# Refining a minibinder against PE cleavage protein A

The binder covers a mixed surface on its target, a mycobacterial PE cleavage protein A C-terminal domain-containing protein. A helix near the target's N-terminus and several strands offer hydrophobic side chains, while nearby loops expose backbone groups for hydrogen bonding.

Target: MGGHANVVTTALPGQLNEGELINVPQGYLQFGPNTGTPITSVTGAPITTLDVQFGGYDPLGPYYPVTSIVDSGGNHGTIPGIILGTGQTSGIVPPGTTISISTNNNQTLLYSYTTTATDSPVVTGNVPMNTGLMPFALGPVYISNSPSGVGAVVFNYPPP

Starting binder, 67 residues in three helices: MMTLKELYDIVKKLFNYFKKEEPSKSDEEIKEKVVKEFKEEFKKRGLHNFGVLIQIIKEMLNIIISN

Predicted starting complex, target first:
């Protein structure tokens, strides 16, 4: 009883109520305020709205807003098939598809990539998009623990 | 600051502790116990937006179970 409680209790820092910085590129977690250098942020954590574009980033749009989970699960996460326009509800996004992800609130490009047979989001039904590891691999991601319950995600410049 | 390796070591220690305590339970049942312990501690310390951390812990557990 006390032994396993001491493992988690003693390993975690004291107060965790501000938020967490998840720094995958440097391999650490940091609790407290954001200590990264912000590129941009979105309202809502871990559930937010991101914009998706296919075929390359176009700052003029159109942008496809998608309810999204900013989450480290999986490699390239998931994409709901409805935004592909193909009727697909399973499998992977076809290889050779360029996907660009932007913030919904100010259309700031977060990342862009071209799918391959091994590096592709899983296609789902009509459920939120899961970003997977991609945003976390590019730089530190700060998840605020907002008292209002809304939260925010801050995307930071990659470490030098 | 906590390194991801330090977190992995903690997750592995707790998994092995529960596996030893309840050897008849499946690895998946033990994984769920470990996840529950972290969720309860995060809540206790006022962290509400812990979903991403839980996913990291689950991925670490999947690695532990596969090895």
């Amino acid at each position: 009883m006390g032994g396993h409680a001491n493992v988690v209790t003693t390993a975690l820092p004291g107060q965790l109520n501000e938020g967490e910085l998840i720094n995958v590129p440097q391999g650490y977690l940091q609790f407290g305020p954001n200590t990264g250098t912000p590129i941009t942020s979105v309202t809502g954590a871990p559930i937010t709205t991101l914009d998706v574009q296919f075929g390359g980033y176009d700052p003029l749009g159109p942008y496809y807003p998608v309810t999204s989970i900013v989450d480290s699960g999986g490699n390239h996460g998931t994409i709901p098939g409805i935004i592909l326009g193909t009727g697909q509800t399973s499998g992977i996004v076809p290889p050779g598809t360029t996907i660009s992800i932007s913030t919904n609130n100010n259309q700031t490009l977060l990342y862009s990539y071209t799918t391959t047979a091994t590096d592709s989001p899983v296609v789902t039904g009509n459920v939120p998009m899961n970003t997977g590891l991609m945003p976390f691999a590019l730089g530190p991601v700060y998840i605020s623990n907002s008292p209002s319950g809304v939260g925010a995600v801050v995307f930071n410049y990659p470490p030098p | 600051m906590m390194t991801l390796k330090e977190l992995y070591d903690i997750v592995k220690k707790l998994f092995n502790y529960f596996k030893k305590e309840e050897p008849s339970k499946s690895d998946e049942e033990i994984k769920e116990k470990v996840v529950k312990e972290f969720k309860e501690e995060f809540k206790k310390r006022g962290l509400h937006n812990f979903g991403v951390l839980i996913q990291i812990i689950k991925e670490m557990l999947n690695i532990i179970i596969s090895n």

No experiment stands behind these structures or binding outcomes; all are computed predictions. Each mutant is made from the running best, initially the starting binder, and its changes carry forward only if predicted binding improves.

## Mutant 1

When you put M1S, T3R, L14I and L47S into the binder, predicted affinity falls sharply. Beforehand, binder M1, L14 and L47 rest against target Y28, H4 and L16, respectively. The serines may remove useful hydrophobic surface, but the mutant cannot be placed reliably on the target.

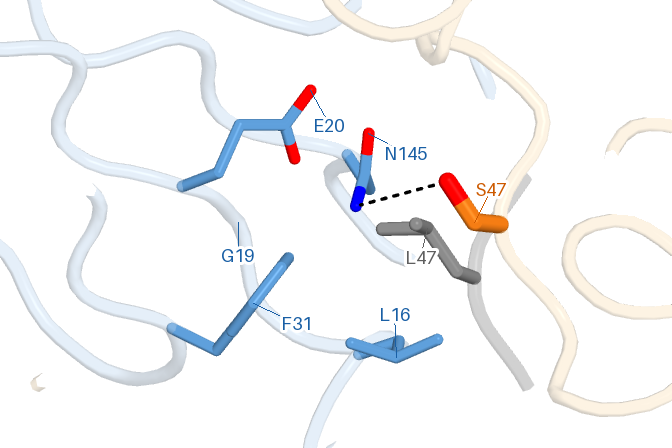
L47S near target L16, E20 and F31, with the old side chain gray, the new one orange and target residues blue. Throughout, dashed lines are the polar contacts of just the one model drawn; the discussion ignores those that don't recur across predictions.

## Mutant 2

For F38M, R45L and I56L, the affinity prediction points down. Binder R45 hydrogen-bonds to the backbone of target T9, L12 and P13. A leucine side chain cannot do this, and meets target F31 instead. Binder M38 only grazes target V8, and binder E41 loses its bond to target T9.

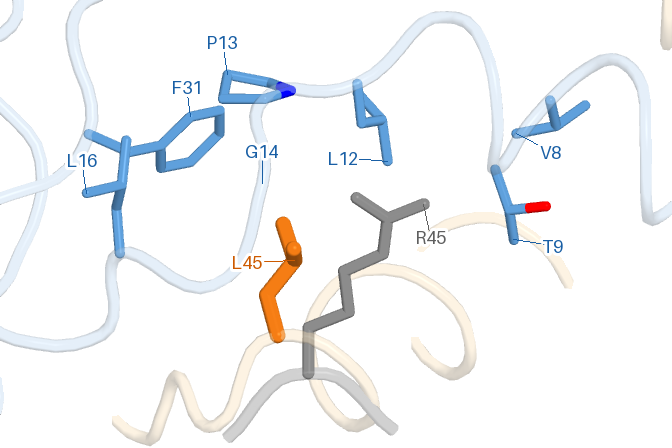
R45L with target T9, L12, P13 and F31.

## Mutant 3

The Y17F, R45S, L47I variant shows much poorer predicted binding, with no dependable pose. Serine is probably too short to replace binder R45, whose long stem lies along target L12 and L16 while its tip donates hydrogen bonds.

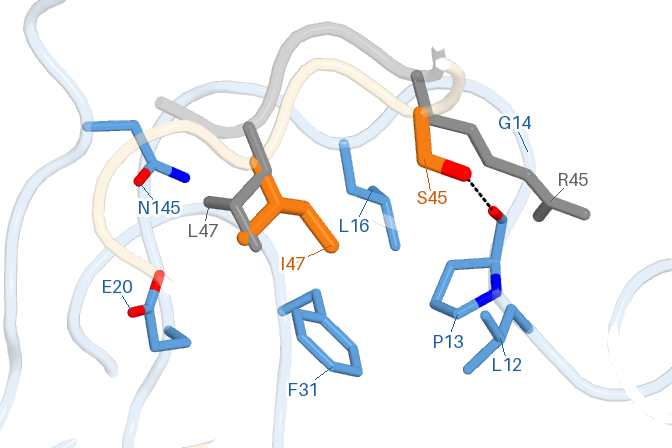
R45S and L47I with target L12, P13, L16 and F31.

## Mutant 4

With M2V, F42Y, R45L and F50H, predicted binding deteriorates greatly versus the running best. The new contacts are uncertain. Besides removing the arginine, these changes add a hydroxyl where binder F42 meets target L12 and L16, which may suit that oily patch poorly.

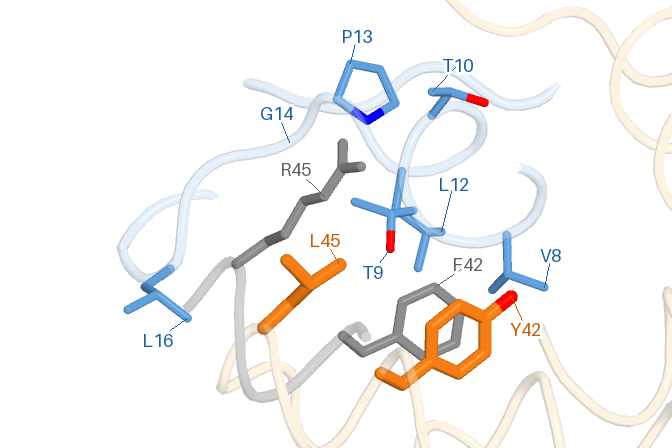
R45L and F42Y with target T9, L12 and L16.

## Mutant 5

The M2K, F38R, E41D, L47V form is predicted to grip the target far less tightly. No trustworthy pose emerges. Binder M2 and F38 originally touch target L12 and V8, so placing charges against those hydrophobic residues is a plausible cost.

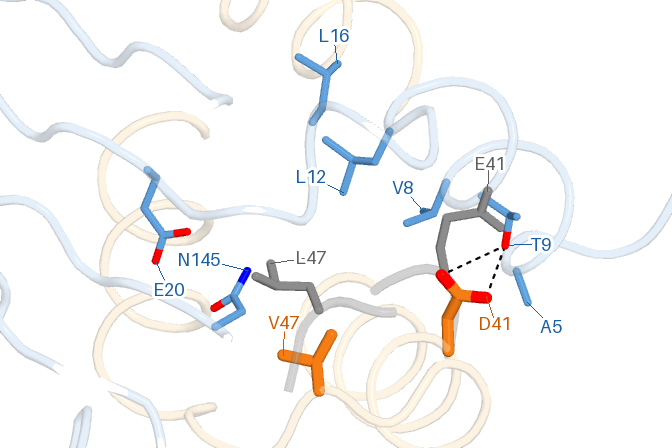
E41D and L47V with target V8, T9, L12 and L16.

## Mutant 6

When you introduce L4I, L47Y and Q55R, predicted affinity drops steeply. Binder L4 lies against target G27 and L29, and binder L47 against target L16. Different branching or extra bulk may spoil these fits, though the modelled complex is too uncertain to tell.

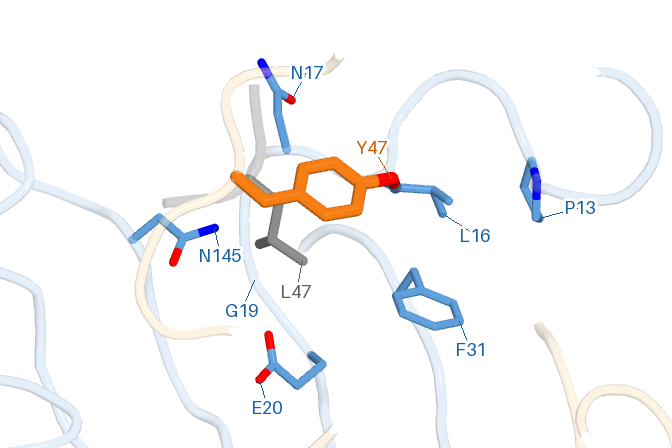
L47Y with target L16, F31 and N145.

## Mutant 7

For L47V, H48T and L53V, computed affinity goes down. Binder L53 spans target E20, I22, L29 and F31, whereas the shorter valine reaches only E20 and L29. Binder L4 also loses target L29, suggesting looser packing across the strands.

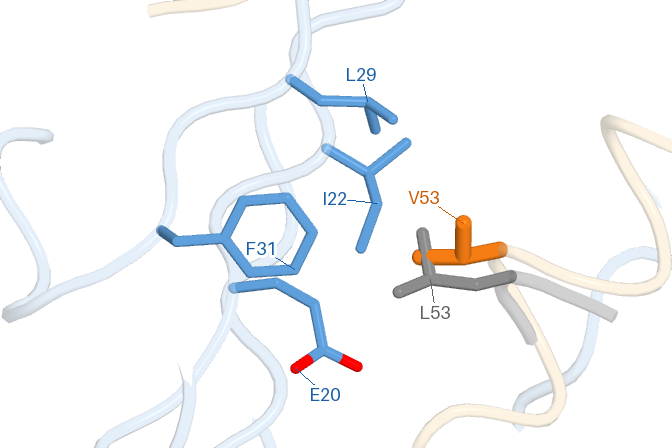
L53V with target E20, I22, L29 and F31.

## Mutant 8

The K13D, R45S, E59F variant shows poorer predicted binding. Binder S45 still touches target L16 but makes none of the arginine's hydrogen bonds, and binder position 13 leaves target V7. New contacts elsewhere, with target F31 and P147, apparently do not compensate.

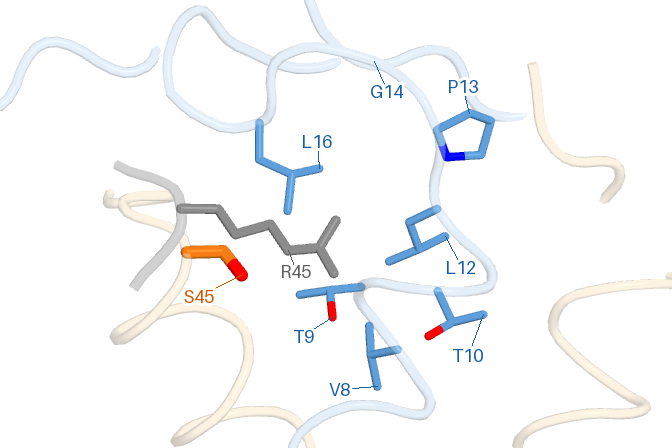
R45S with target T9, L12, P13 and L16.

## Mutant 9

With M1S, L47V and Q55N, predicted binding deteriorates versus the running best. Binder position 1 trades target Y28 for Q30, binder V47 retains target L16, and binder N55 gains a hydrogen bond to target D71. These contacts do not explain the decline.

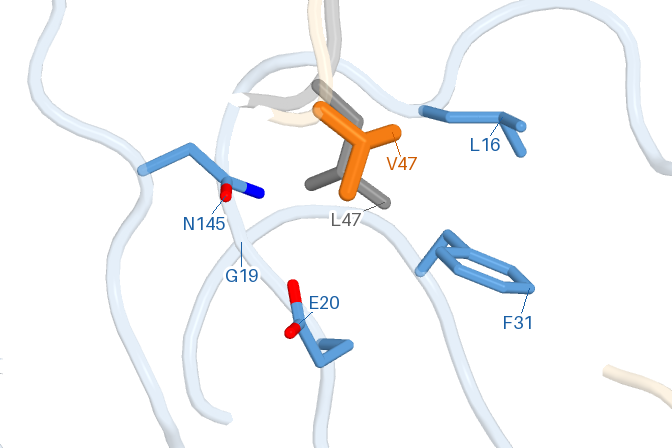
L47V with target L16, F31 and N145.

## Mutant 10

The Y17F, R45S, L53I form is expected to hold the target much less tightly, and its placement is unresolved. Binder Y17 and R45 both start out hydrogen-bonded to target backbone, so losing the hydroxyl and guanidinium groups may contribute.

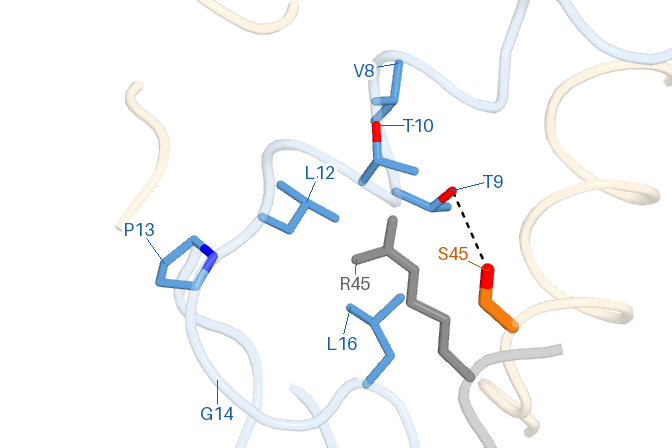
R45S with target T9, L12, P13 and G14.

## Mutant 11

When you put in F18Q, L47I and F50Y, predicted affinity falls. Glutamine removes the ring that binder F18 sets against target H4, while binder F50 only skims target E20 to begin with. Without a reliable pose, the cause stays open.

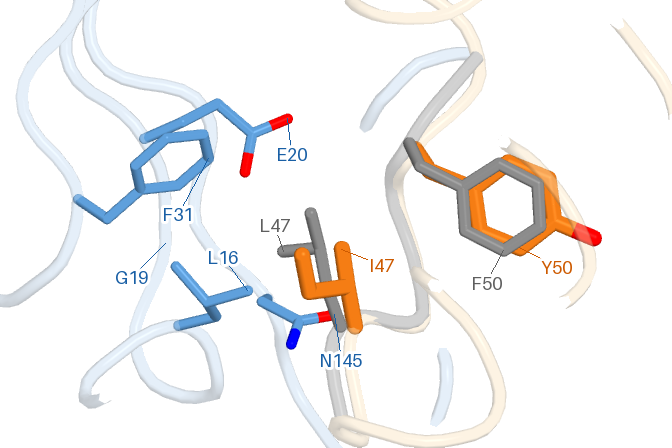
L47I and F50Y with target L16, E20 and F31.

## Mutant 12

For F18Y, R45A, G46T and F50N, the affinity prediction points far down, and no clear binding mode appears. Alanine lacks the arginine's hydrogen-bonding tip, and replacing the neighbouring glycine may restrict the binder's loop.

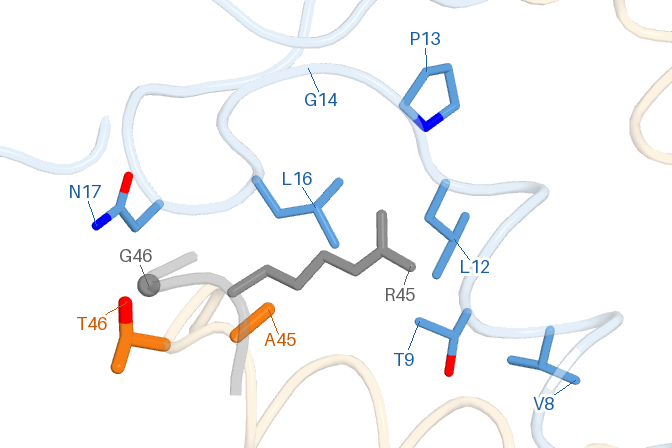
R45A and G46T with target L12, P13, L16 and N17.

## Mutant 13

The M2G, E37D, E41L variant shows far weaker predicted binding, with uncertain geometry. Glycine removes the side chain that binder M2 lays on target L12, and leucine cannot reproduce the hydrogen bond from binder E41 to target T9. Either loss could matter.

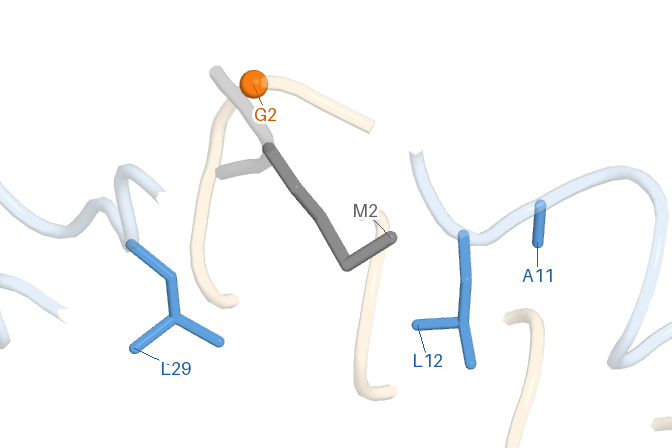
M2G, with the mutant overlaid on the earlier design's pose, near target A11, L12 and L29.

## Mutant 14

With M2I, Q55S and N62D, predicted binding improves over the running best, and all three changes carry forward. Binder I2 preserves the backbone hydrogen bond with target L29 and shifts its packing from target L12 onto L29. Binder S55 bonds to target D71, where glutamine merely brushed the adjoining loop. Both may help, while binder D62 makes no lasting contact.

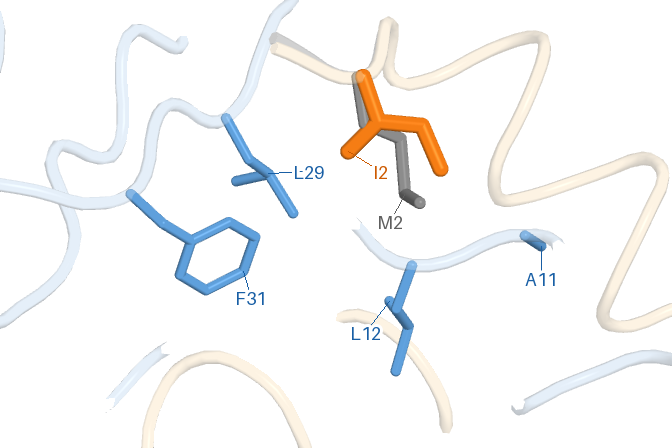
M2I with target A11, L12, L29 and F31.

## Mutant 15

The L4E, K13R, R45M, G51P form is predicted to grip far less tightly and has no reliable pose. Glutamate puts charge where binder L4 meets target L29, methionine lacks the arginine's polar tip, and proline could distort the binder's third helix.

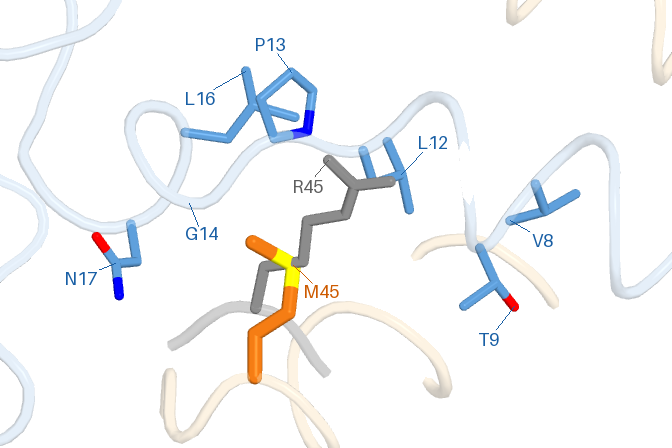
R45M with target T9, L12, P13 and G14.

## Mutant 16

When you introduce K33H, V52A and E59M, predicted affinity rises, making this the running best. Binder A52 gives up target I22 and I143, keeps F136, and gains contact with D71 and a backbone hydrogen bond to S72. The smaller side chain may let the helix settle nearer this target loop, although binder S55 loses its bond to D71. Binder M59 lightly touches target S72, N75 and L133, and binder H33 has no steady partner.

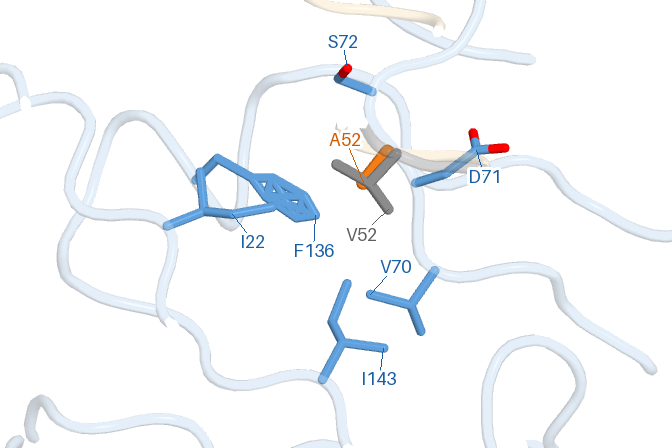
V52A with target I22, D71, S72 and F136.

## Mutant 17

For I2V, F18D, L47I and I56M, computed affinity goes sharply down. Binder V2 keeps the backbone bond with target L29 but loses packing against L12 and P13. Binder D18 loses target H4, and binder I47 leaves target L16 and N145 for F31. These losses seem to outweigh a new contact between binder M56 and target L29.

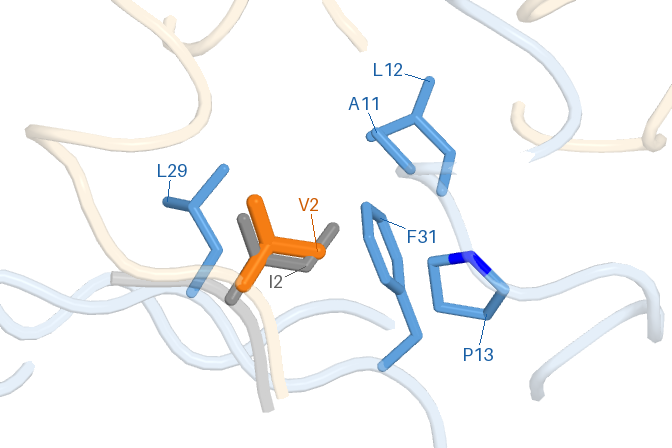
I2V with target L12, P13 and L29.

## Mutant 18

The K13D, H48Y, F50Y, L53I variant shows better predicted binding and becomes the running best. Binder D13 exchanges packing against target V7 for a hydrogen bond to H4, a natural pairing of carboxylate and histidine. Binder I53 keeps leucine's strand contacts, binder Y48 retains the backbone bond to target N145, and binder S55 now bonds to target G73. K13D, F50Y and L53I also appear in earlier losing mutants, so a group's outcome says little about any single change.

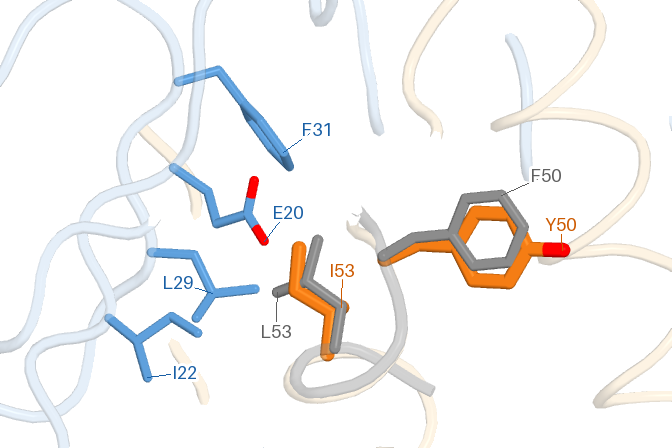
L53I and F50Y with target E20, I22, L29 and F31.

## What the target wants from a binder

Mutant 18 is the overall best, with much better predicted binding than the start and a confidently modelled interface. It carries M2I, K13D, K33H, H48Y, F50Y, V52A, L53I, Q55S, E59M and N62D.

Final binder: MITLKELYDIVKDLFNYFKKEEPSKSDEEIKEHVVKEFKEEFKKRGLYNYGAIISIIKMMLDIIISN

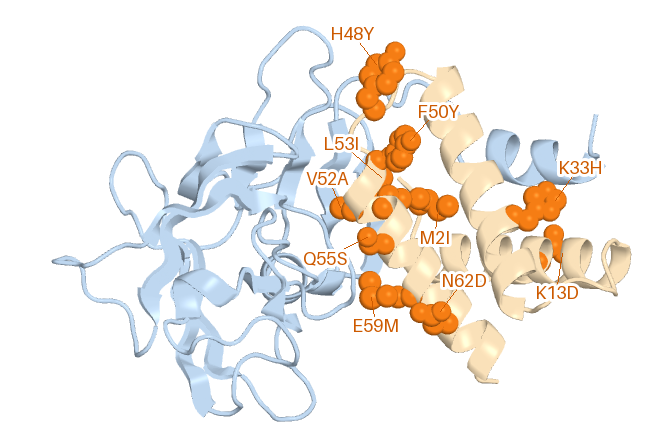
The final complex, with the target pale blue, the binder pale orange and side chains that differ from the start as orange spheres.

Because changes always come in groups, each position's preference is an inference. Along the target's N-terminal helix and following loop, the predictions favor binder R45 bonding to exposed backbone and binder E41 bonding to target T9. Hydrophobic binder F38, F42 and L47 cover target V8, L12 and L16, while binder D13, L14 and Y17 surround target H4.

On the strands, the predictions favor substantial aliphatic side chains at binder positions 2, 4 and 53, with backbone pairing to target L29 and G27. Near target D71 to G73, they favor the binder's small A52 and S55. Binder Y48 and N49 hold target N145 through their backbones.

The predictions argue against replacing binder R45 or L47, since every mutant that does so fares worse, even with conservative changes at 47. They also discourage shrinking binder positions 2 or 53 to valine, or putting charge at the binder's hydrophobic positions 2, 4 and 38.